Tuning a minibinder against the ferric uptake regulation protein

The target is the ferric uptake regulation protein from Epsilonproteobacteria: MKEILKQDEIIEDLKKIVKQKGLKYTEQREIVLSILLSADDHLTAEEIYNKIKTEYPNTNVGIATVYRALSFLEEVELIASINFGTDGKKYESNAKSHHDHLICTDCGLIVEFVDDEIEKRQEKIAKANKFKITDHSMQLYGLCEACQ

The starting binder is 68 residues long: QSSFYDSPDEQLVAALYKELQDSGDPRTLRELVAAWDALDGDYDEGSPAYRRFMARVRRMWRRRQRRR

Here is the predicted structure of the unmutated complex.
């Protein structure tokens, strides 16, 4: 219930942004955003495409269409991506609470975390350099237990 | 027209997009996206805009392949 109501608000934001930019509203952008809003995990473009073919079988969508929708949604900051280095990207909606990532460079396992002590150290560094932190993003690349 | 989705042309655009994304060439990727946005969904194969877009896609793809 609450997640559905929040999703409707975010979809209305997409509609406003598209109208403000003078662009044609497309069903494909809305569908891609809806899939990411409902997902519990990060998804690749291919995984999103497969979900569309399963859940919206009558929609005109190809894999390049998904890439274009993702590019737009990321540009307008409704979604974010994580790089696997050379292995490509996974995507998530920006509705999630802030977190950082551990990323296995061999198998692509993503572990989400927040650590208050790291946050405190970041604030101390900012103060020492007379910065006000407004945002941060941290990805740590390495090997999970299985890939060691 | 409406046959672009899952067509060989769309598959080529997707392959180029992924290649540019994976190789970390953000400048060329932005150029591809800008050209694609200018097409504004006009996927009519008889359209000069569509033909010009696909010609650019084919040129970019050939250049990427010769570096392998």
């Amino acid at each position: 219930m609450k997640e559905i109501l929040k999703q409707d608000e975010i979809i209305e934001d997409l509609k406003k942004i598209v109208k403000q930019k003078g662009l044609k509203y497309t069903e494909q952008r809305e569908i891609v955003l809806s899939i990411l809003l409902s997902a519990d995990d990060h998804l690749t473009a291919e995984e999103i495409y497969n979900k569309i073919k399963t859940e919206y079988p009558n929609t005109n969508v190809g894999i390049a269409t998904v890439y274009r929708a993702l590019s737009f949604l990321e540009e307008v900051e409704l979604i974010a991506s994580i790089n696997f280095g050379t292995d490509g990207k996974k995507y998530e909606s920006n509705a999630k609470s802030h977190h950082d990532h551990l990323i296995c460079t061999d198998c692509g396992l993503i572990v989400e975390f927040v650590d208050d002590e790291i946050e405190k150290r970041q604030e101390k560094i900012a103060k020492a350099n007379k910065f006000k932190i407004t945002d941060h993003s941290m990805q740590l690349y390495g090997l999970c237990e299985a890939c060691q | 027209q409406s046959s672009f989705y899952d067509s060989p042309d769309e598959q080529l655009v997707a392959a180029l997009y992924k290649e540019l994304q994976d190789s970390g060439d953000p400048r060329t990727l932005r150029e591809l996206v800008a050209a694609w946005d200018a097409l504004d969904g006009d996927y009519d194969e008889g359209s000069p805009a569509y033909r010009r877009f696909m010609a650019r896609v084919r040129r970019m793809w050939r250049r990427r392949q010769r570096r392998r």

The site centers on a target helix carrying I63, A64, T65, Y67, R68, S71, E74 and E75, and on the N60–G62 loop leading into it. Around them lie K24, R29, Y49, K53 and a strand-and-loop region that includes S81, D87, K89 and Y91. The binder meets this surface with two helices and their neighboring loops.

All structures and binding outcomes here come from computation, and none is measured. Each variant is made from the best design so far, the parent, and compared with it. Edited positions always belong to the binder.

Y43R replaces a loop tyrosine that only grazes target R68. It is predicted to impair binding severely, and the variant has no reliable docked position. A second positive charge beside R68 may be repelled, since so light a contact hardly explains the loss.

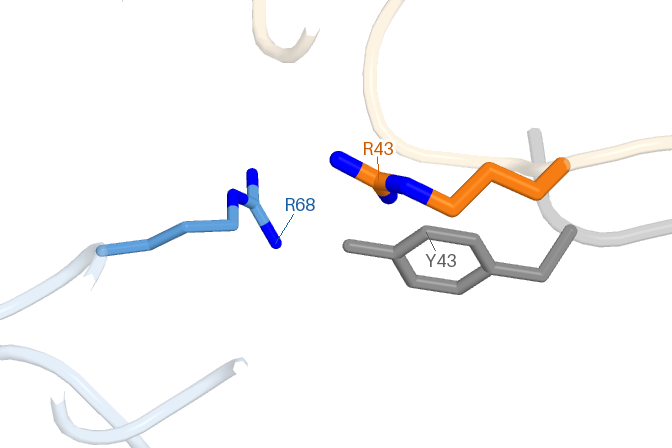
Y43R is shown near target R68, with the old side chain gray, the new one orange and target residues blue. These views use one predicted model apiece and draw its polar contacts as dashes; the text counts only contacts that most of the models share.

D6G and Q21F come as a pair. Loop residue D6 hydrogen-bonds to target Y49 and forms a salt bridge with K53, while Q21, in helix 1, rests against target K89 and hydrogen-bonds to Y91. The pair is predicted to impair binding, and its placement is uncertain. Neither new residue has side-chain polar groups, so either edit could be responsible.

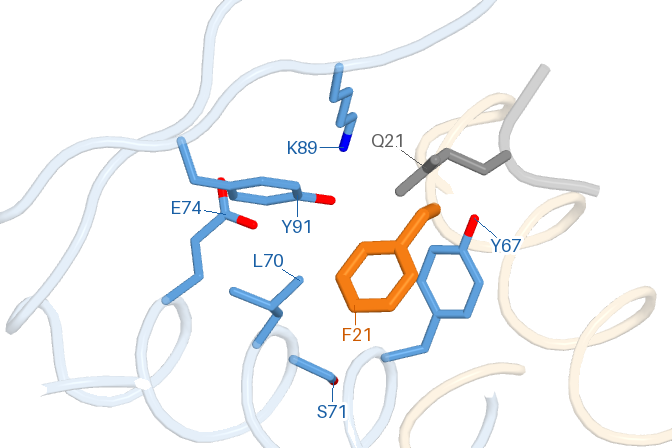
Q21F is shown with target Y67, E74, K89 and Y91.

D6G returns with D22L, which alters a helix 1 aspartate that brushes target T86 and G88. Predicted binding is heavily impaired, with no convincing complex. The missing link to Y49 and K53 is a suspect, though leucine may add its own cost.

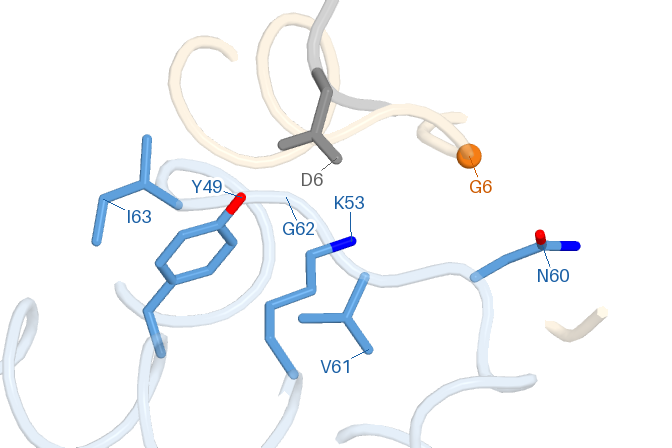
D6G is overlaid on the parent's pose near target Y49 and K53.

E10P and A14G both fall in helix 1. E10 lies against target G62 and A64 and hydrogen-bonds to the backbone of G62, A64 and T65, as well as to the T65 side chain. A14 touches target A64 and Y67. This combination is predicted to impair binding greatly, and docking becomes unreliable. Proline cannot reproduce those hydrogen bonds and may distort the helix.

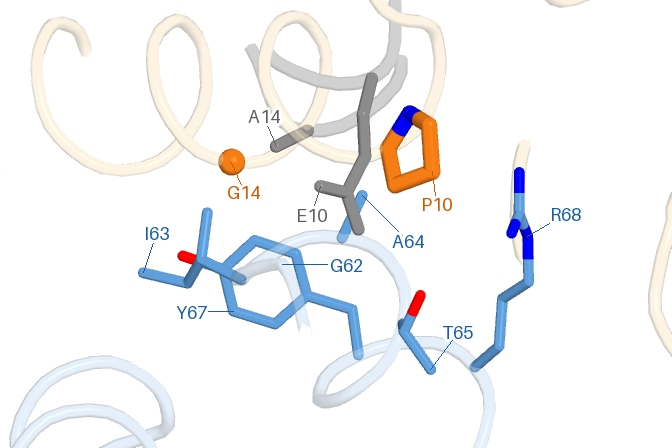
E10P and A14G are shown with target G62–T65, Y67 and R68.

D6Q and D22N swap amides in for the aspartate that holds target Y49 and K53 and the one near T86 and G88. The model predicts badly impaired binding and cannot place the binder with confidence. Glutamine can hydrogen-bond but cannot form a salt bridge, so charge at position 6 may matter, although D6 is never edited alone.

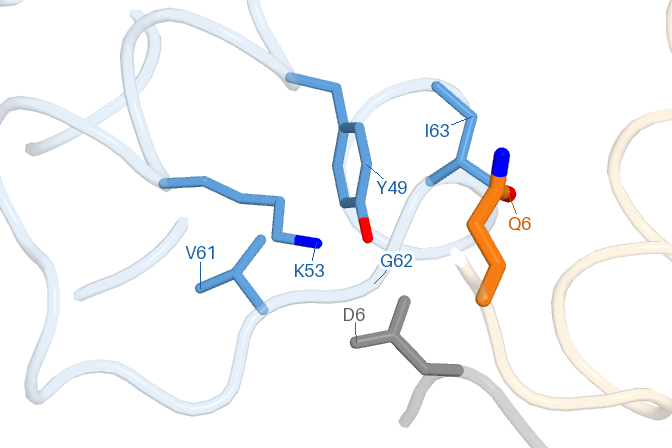
D6Q is shown near target Y49, K53 and V61.

V33T changes a helix 2 valine that makes faint contact with target S71. It is predicted to improve binding and becomes the parent. T33 sits against target R68, which binder Y17 now touches too. Binder Y5 shifts from target T65 to G62, and E10 exchanges its bonds to T65 for one to the I63 backbone. Threonine keeps valine's shape while adding a hydroxyl, which probably suits these polar surroundings.

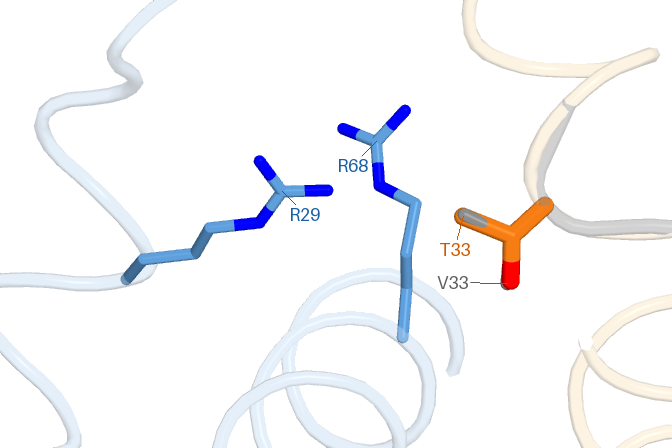
V33T is shown near target R29 and R68, with the old binder overlaid on the new pose.

V13Y enlarges a helix 1 residue lying on target A64, and R30M replaces a helix 2 arginine that lies along target E75 and pairs with its charge. Together they are predicted to impair binding sharply, leaving no dependable arrangement. Tyrosine may crowd A64, and methionine cannot keep the salt bridge.

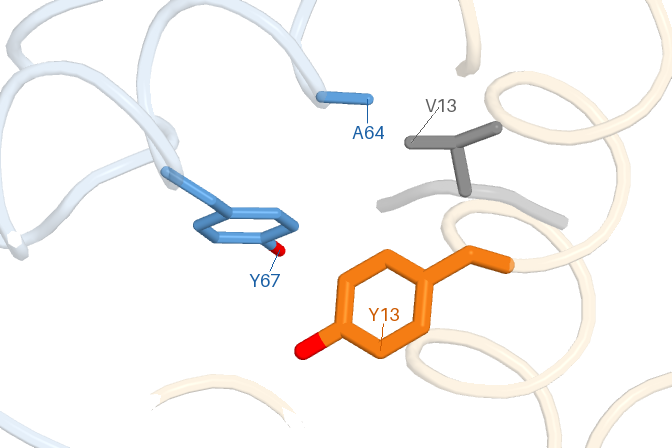
V13Y is shown with target A64 and Y67.

Y17F and D37S edit one helix each. Y17 contacts target Y67, R68 and S71, and D37 forms salt bridges with target R29 and R68. A large impairment of binding is predicted, with no trustworthy pose. Losing an acid between two arginines seems the likelier cause, but the tyrosine hydroxyl may also count.

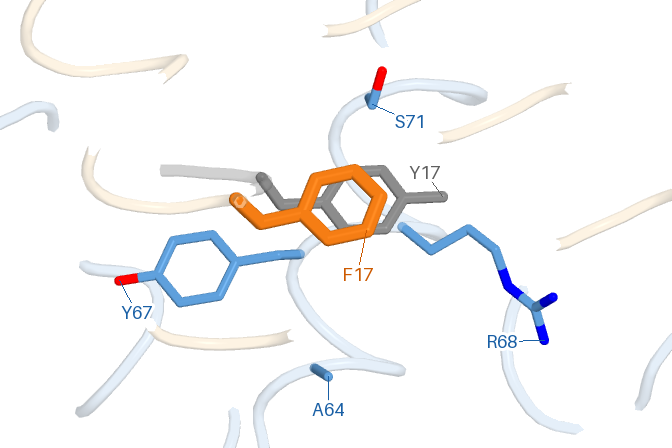
Y17F is shown with target A64, Y67, R68 and S71.

E10R reverses the charge that binds the backbone of target I63 and A64, and D40E lengthens a loop aspartate paired with target K24. These edits are predicted to impair binding severely, and the complex is poorly defined. The first turn of a helix exposes backbone NH groups that welcome an acid, so arginine is probably a poor match there.

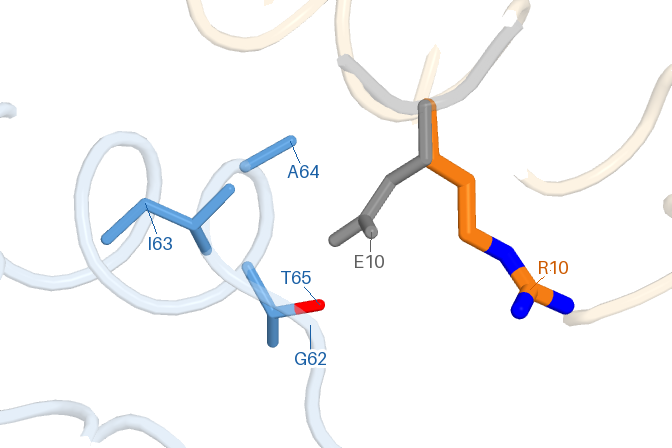
E10R is overlaid on the parent's pose beside target G62–T65.

E10D and A14G shorten two helix 1 side chains: the same backbone-binding glutamate, and an alanine now touching target I63, A64 and Y67. The pair is predicted to improve binding, and both edits carry forward. D10 retains the G62 contact and the bonds to the I63 and A64 backbone, while G14 only skims the target. Binder Y5 loses G62, R30 packs less on E75 and D37 loses R29, so the contacts alone do not explain the gain. A shorter acid may cap the target helix more neatly, or glycine may allow a closer approach. Glycine's acceptability here also points to proline as the earlier problem.

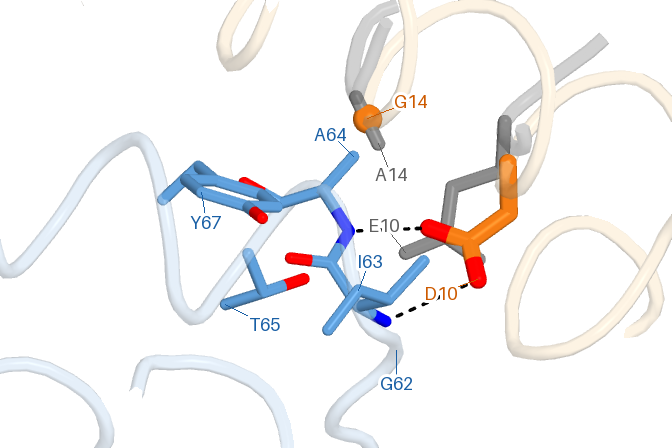
E10D and A14G are shown with target G62–T65 and Y67.

D10I and Y17E replace that capping aspartate and the tyrosine resting on target Y67 and R68. Binding is predicted to be greatly impaired, and no clear docking emerges. Isoleucine cannot cap the helix, and glutamate lacks the ring's broad surface, so both are plausible causes.

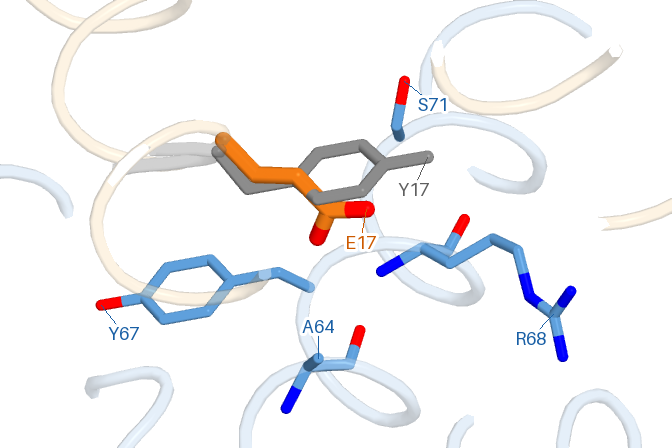
Y17E is overlaid on the parent's pose near target Y67, R68 and S71.

S2Y and Y5F sit in the N-terminal loop, where S2 has no lasting target contact and Y5 leans on target N60 and V61. Predicted binding is essentially unchanged, so the parent stays. Y2 remains unengaged, while F5 keeps both contacts and adds G62. The ring seems sufficient without its hydroxyl.

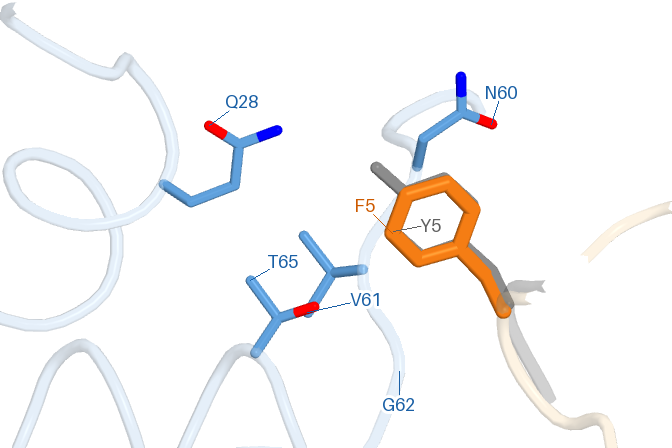
Y5F is shown with target N60, V61 and G62.

S2Y, at that same free position, now accompanies K18Q. K18, in helix 1, lies against target Y67 and hydrogen-bonds to the D87 backbone. This variant is predicted to impair binding heavily and has no credible placement. Because S2Y is tolerated alongside Y5F, suspicion falls on K18Q, which may lack the reach or charge of lysine.

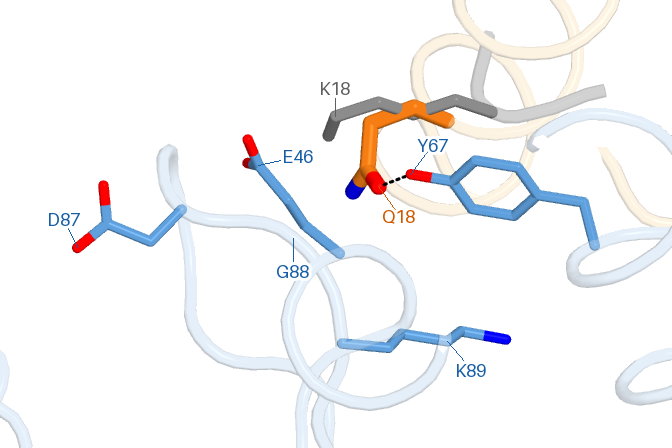
K18Q is shown with target E46, Y67, D87 and K89.

Q21I replaces the glutamine bonded to target Y91, and T33R the threonine against target R68. The prediction is greatly impaired binding. The binder docks differently, with I21 making no consistent contact and R33 pairing with target E46. A long cation may not fit beside R68, and isoleucine cannot keep the Y91 hydrogen bond.

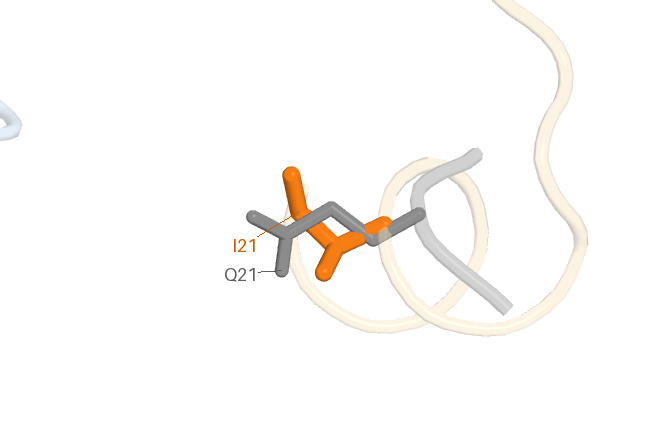
Q21I is shown with the old binder overlaid on the new pose and no target residue near enough to draw.

V13G strips the side chain resting on target A64, and D22T changes a residue that has no stable contact in this parent. They are predicted to impair binding substantially, and the pose is uncertain. Glycine probably leaves a gap, and beside G14 it may weaken the helix. Still, every variant altering D22 fares poorly, so that edit cannot be cleared.

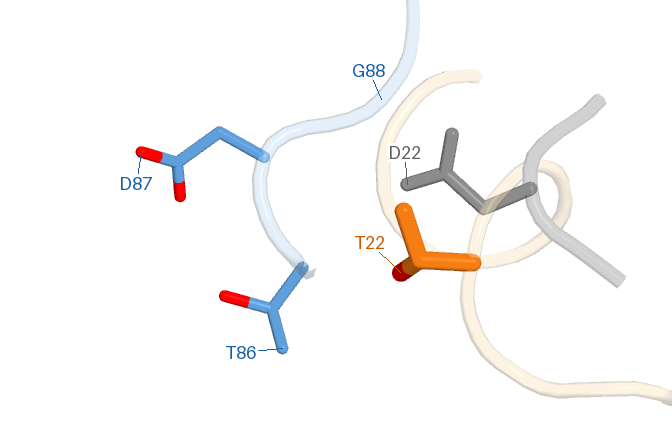
D22T is shown near target T86, D87 and G88.

P26R and W36F are both in helix 2, where P26 makes no regular target contact and W36 covers target A64 and R68. They are predicted to improve binding, and both are kept. R26 forms a salt bridge with target E75, and F36 adds T65 to the tryptophan's contacts. Binder R30 packs against E75 again, while Q21 gains a hydrogen bond to target S81 and contact with K89. The extra charge pair, a better-fitting ring or both could account for the gain.

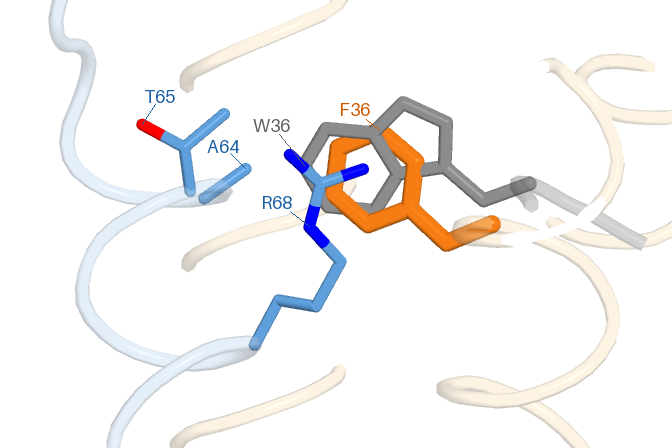
W36F is shown with target A64, T65 and R68.

The best design carries E10D, A14G, P26R, V33T and W36F. It has a confidently modelled interface and is predicted to bind far better than the start: QSSFYDSPDDQLVGALYKELQDSGDRRTLRELTAAFDALDGDYDEGSPAYRRFMARVRRMWRRRQRRR

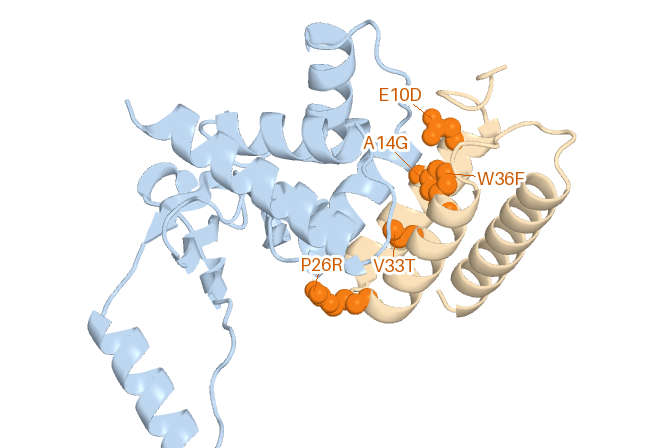
The whole complex is shown with the target pale blue, the binder pale orange and side chains that differ from the start as orange spheres.

The predictions favor an acid at binder position 10 to cap the target helix at I63 and A64, with aspartate at 10 and glycine at 14 the best pairing tried. Around target A64, Y67 and R68 they favor close packing from V13, Y17 and F36. Position 33 suits a small polar residue, and T33 hydrogen-bonds to target S71 in the best design, where Y43 also bonds to R68. Either aromatic ring tried at position 5 serves the N60–V61 loop.

Around that core, the favored design matches charges, with binder D6 facing target K53, D37 facing R29 and R68, D40 facing K24, and R26 and R30 facing E75. Binder K18 and Q21 supply hydrogen bonds toward the target's strand region. The predictions argue against arginine near target R68, removing the acids at 6, 10 or 37, a much larger or smaller residue at 13, and hydrophobic replacements at 21. Most of these cautions come from paired edits, so they are less certain for any single position.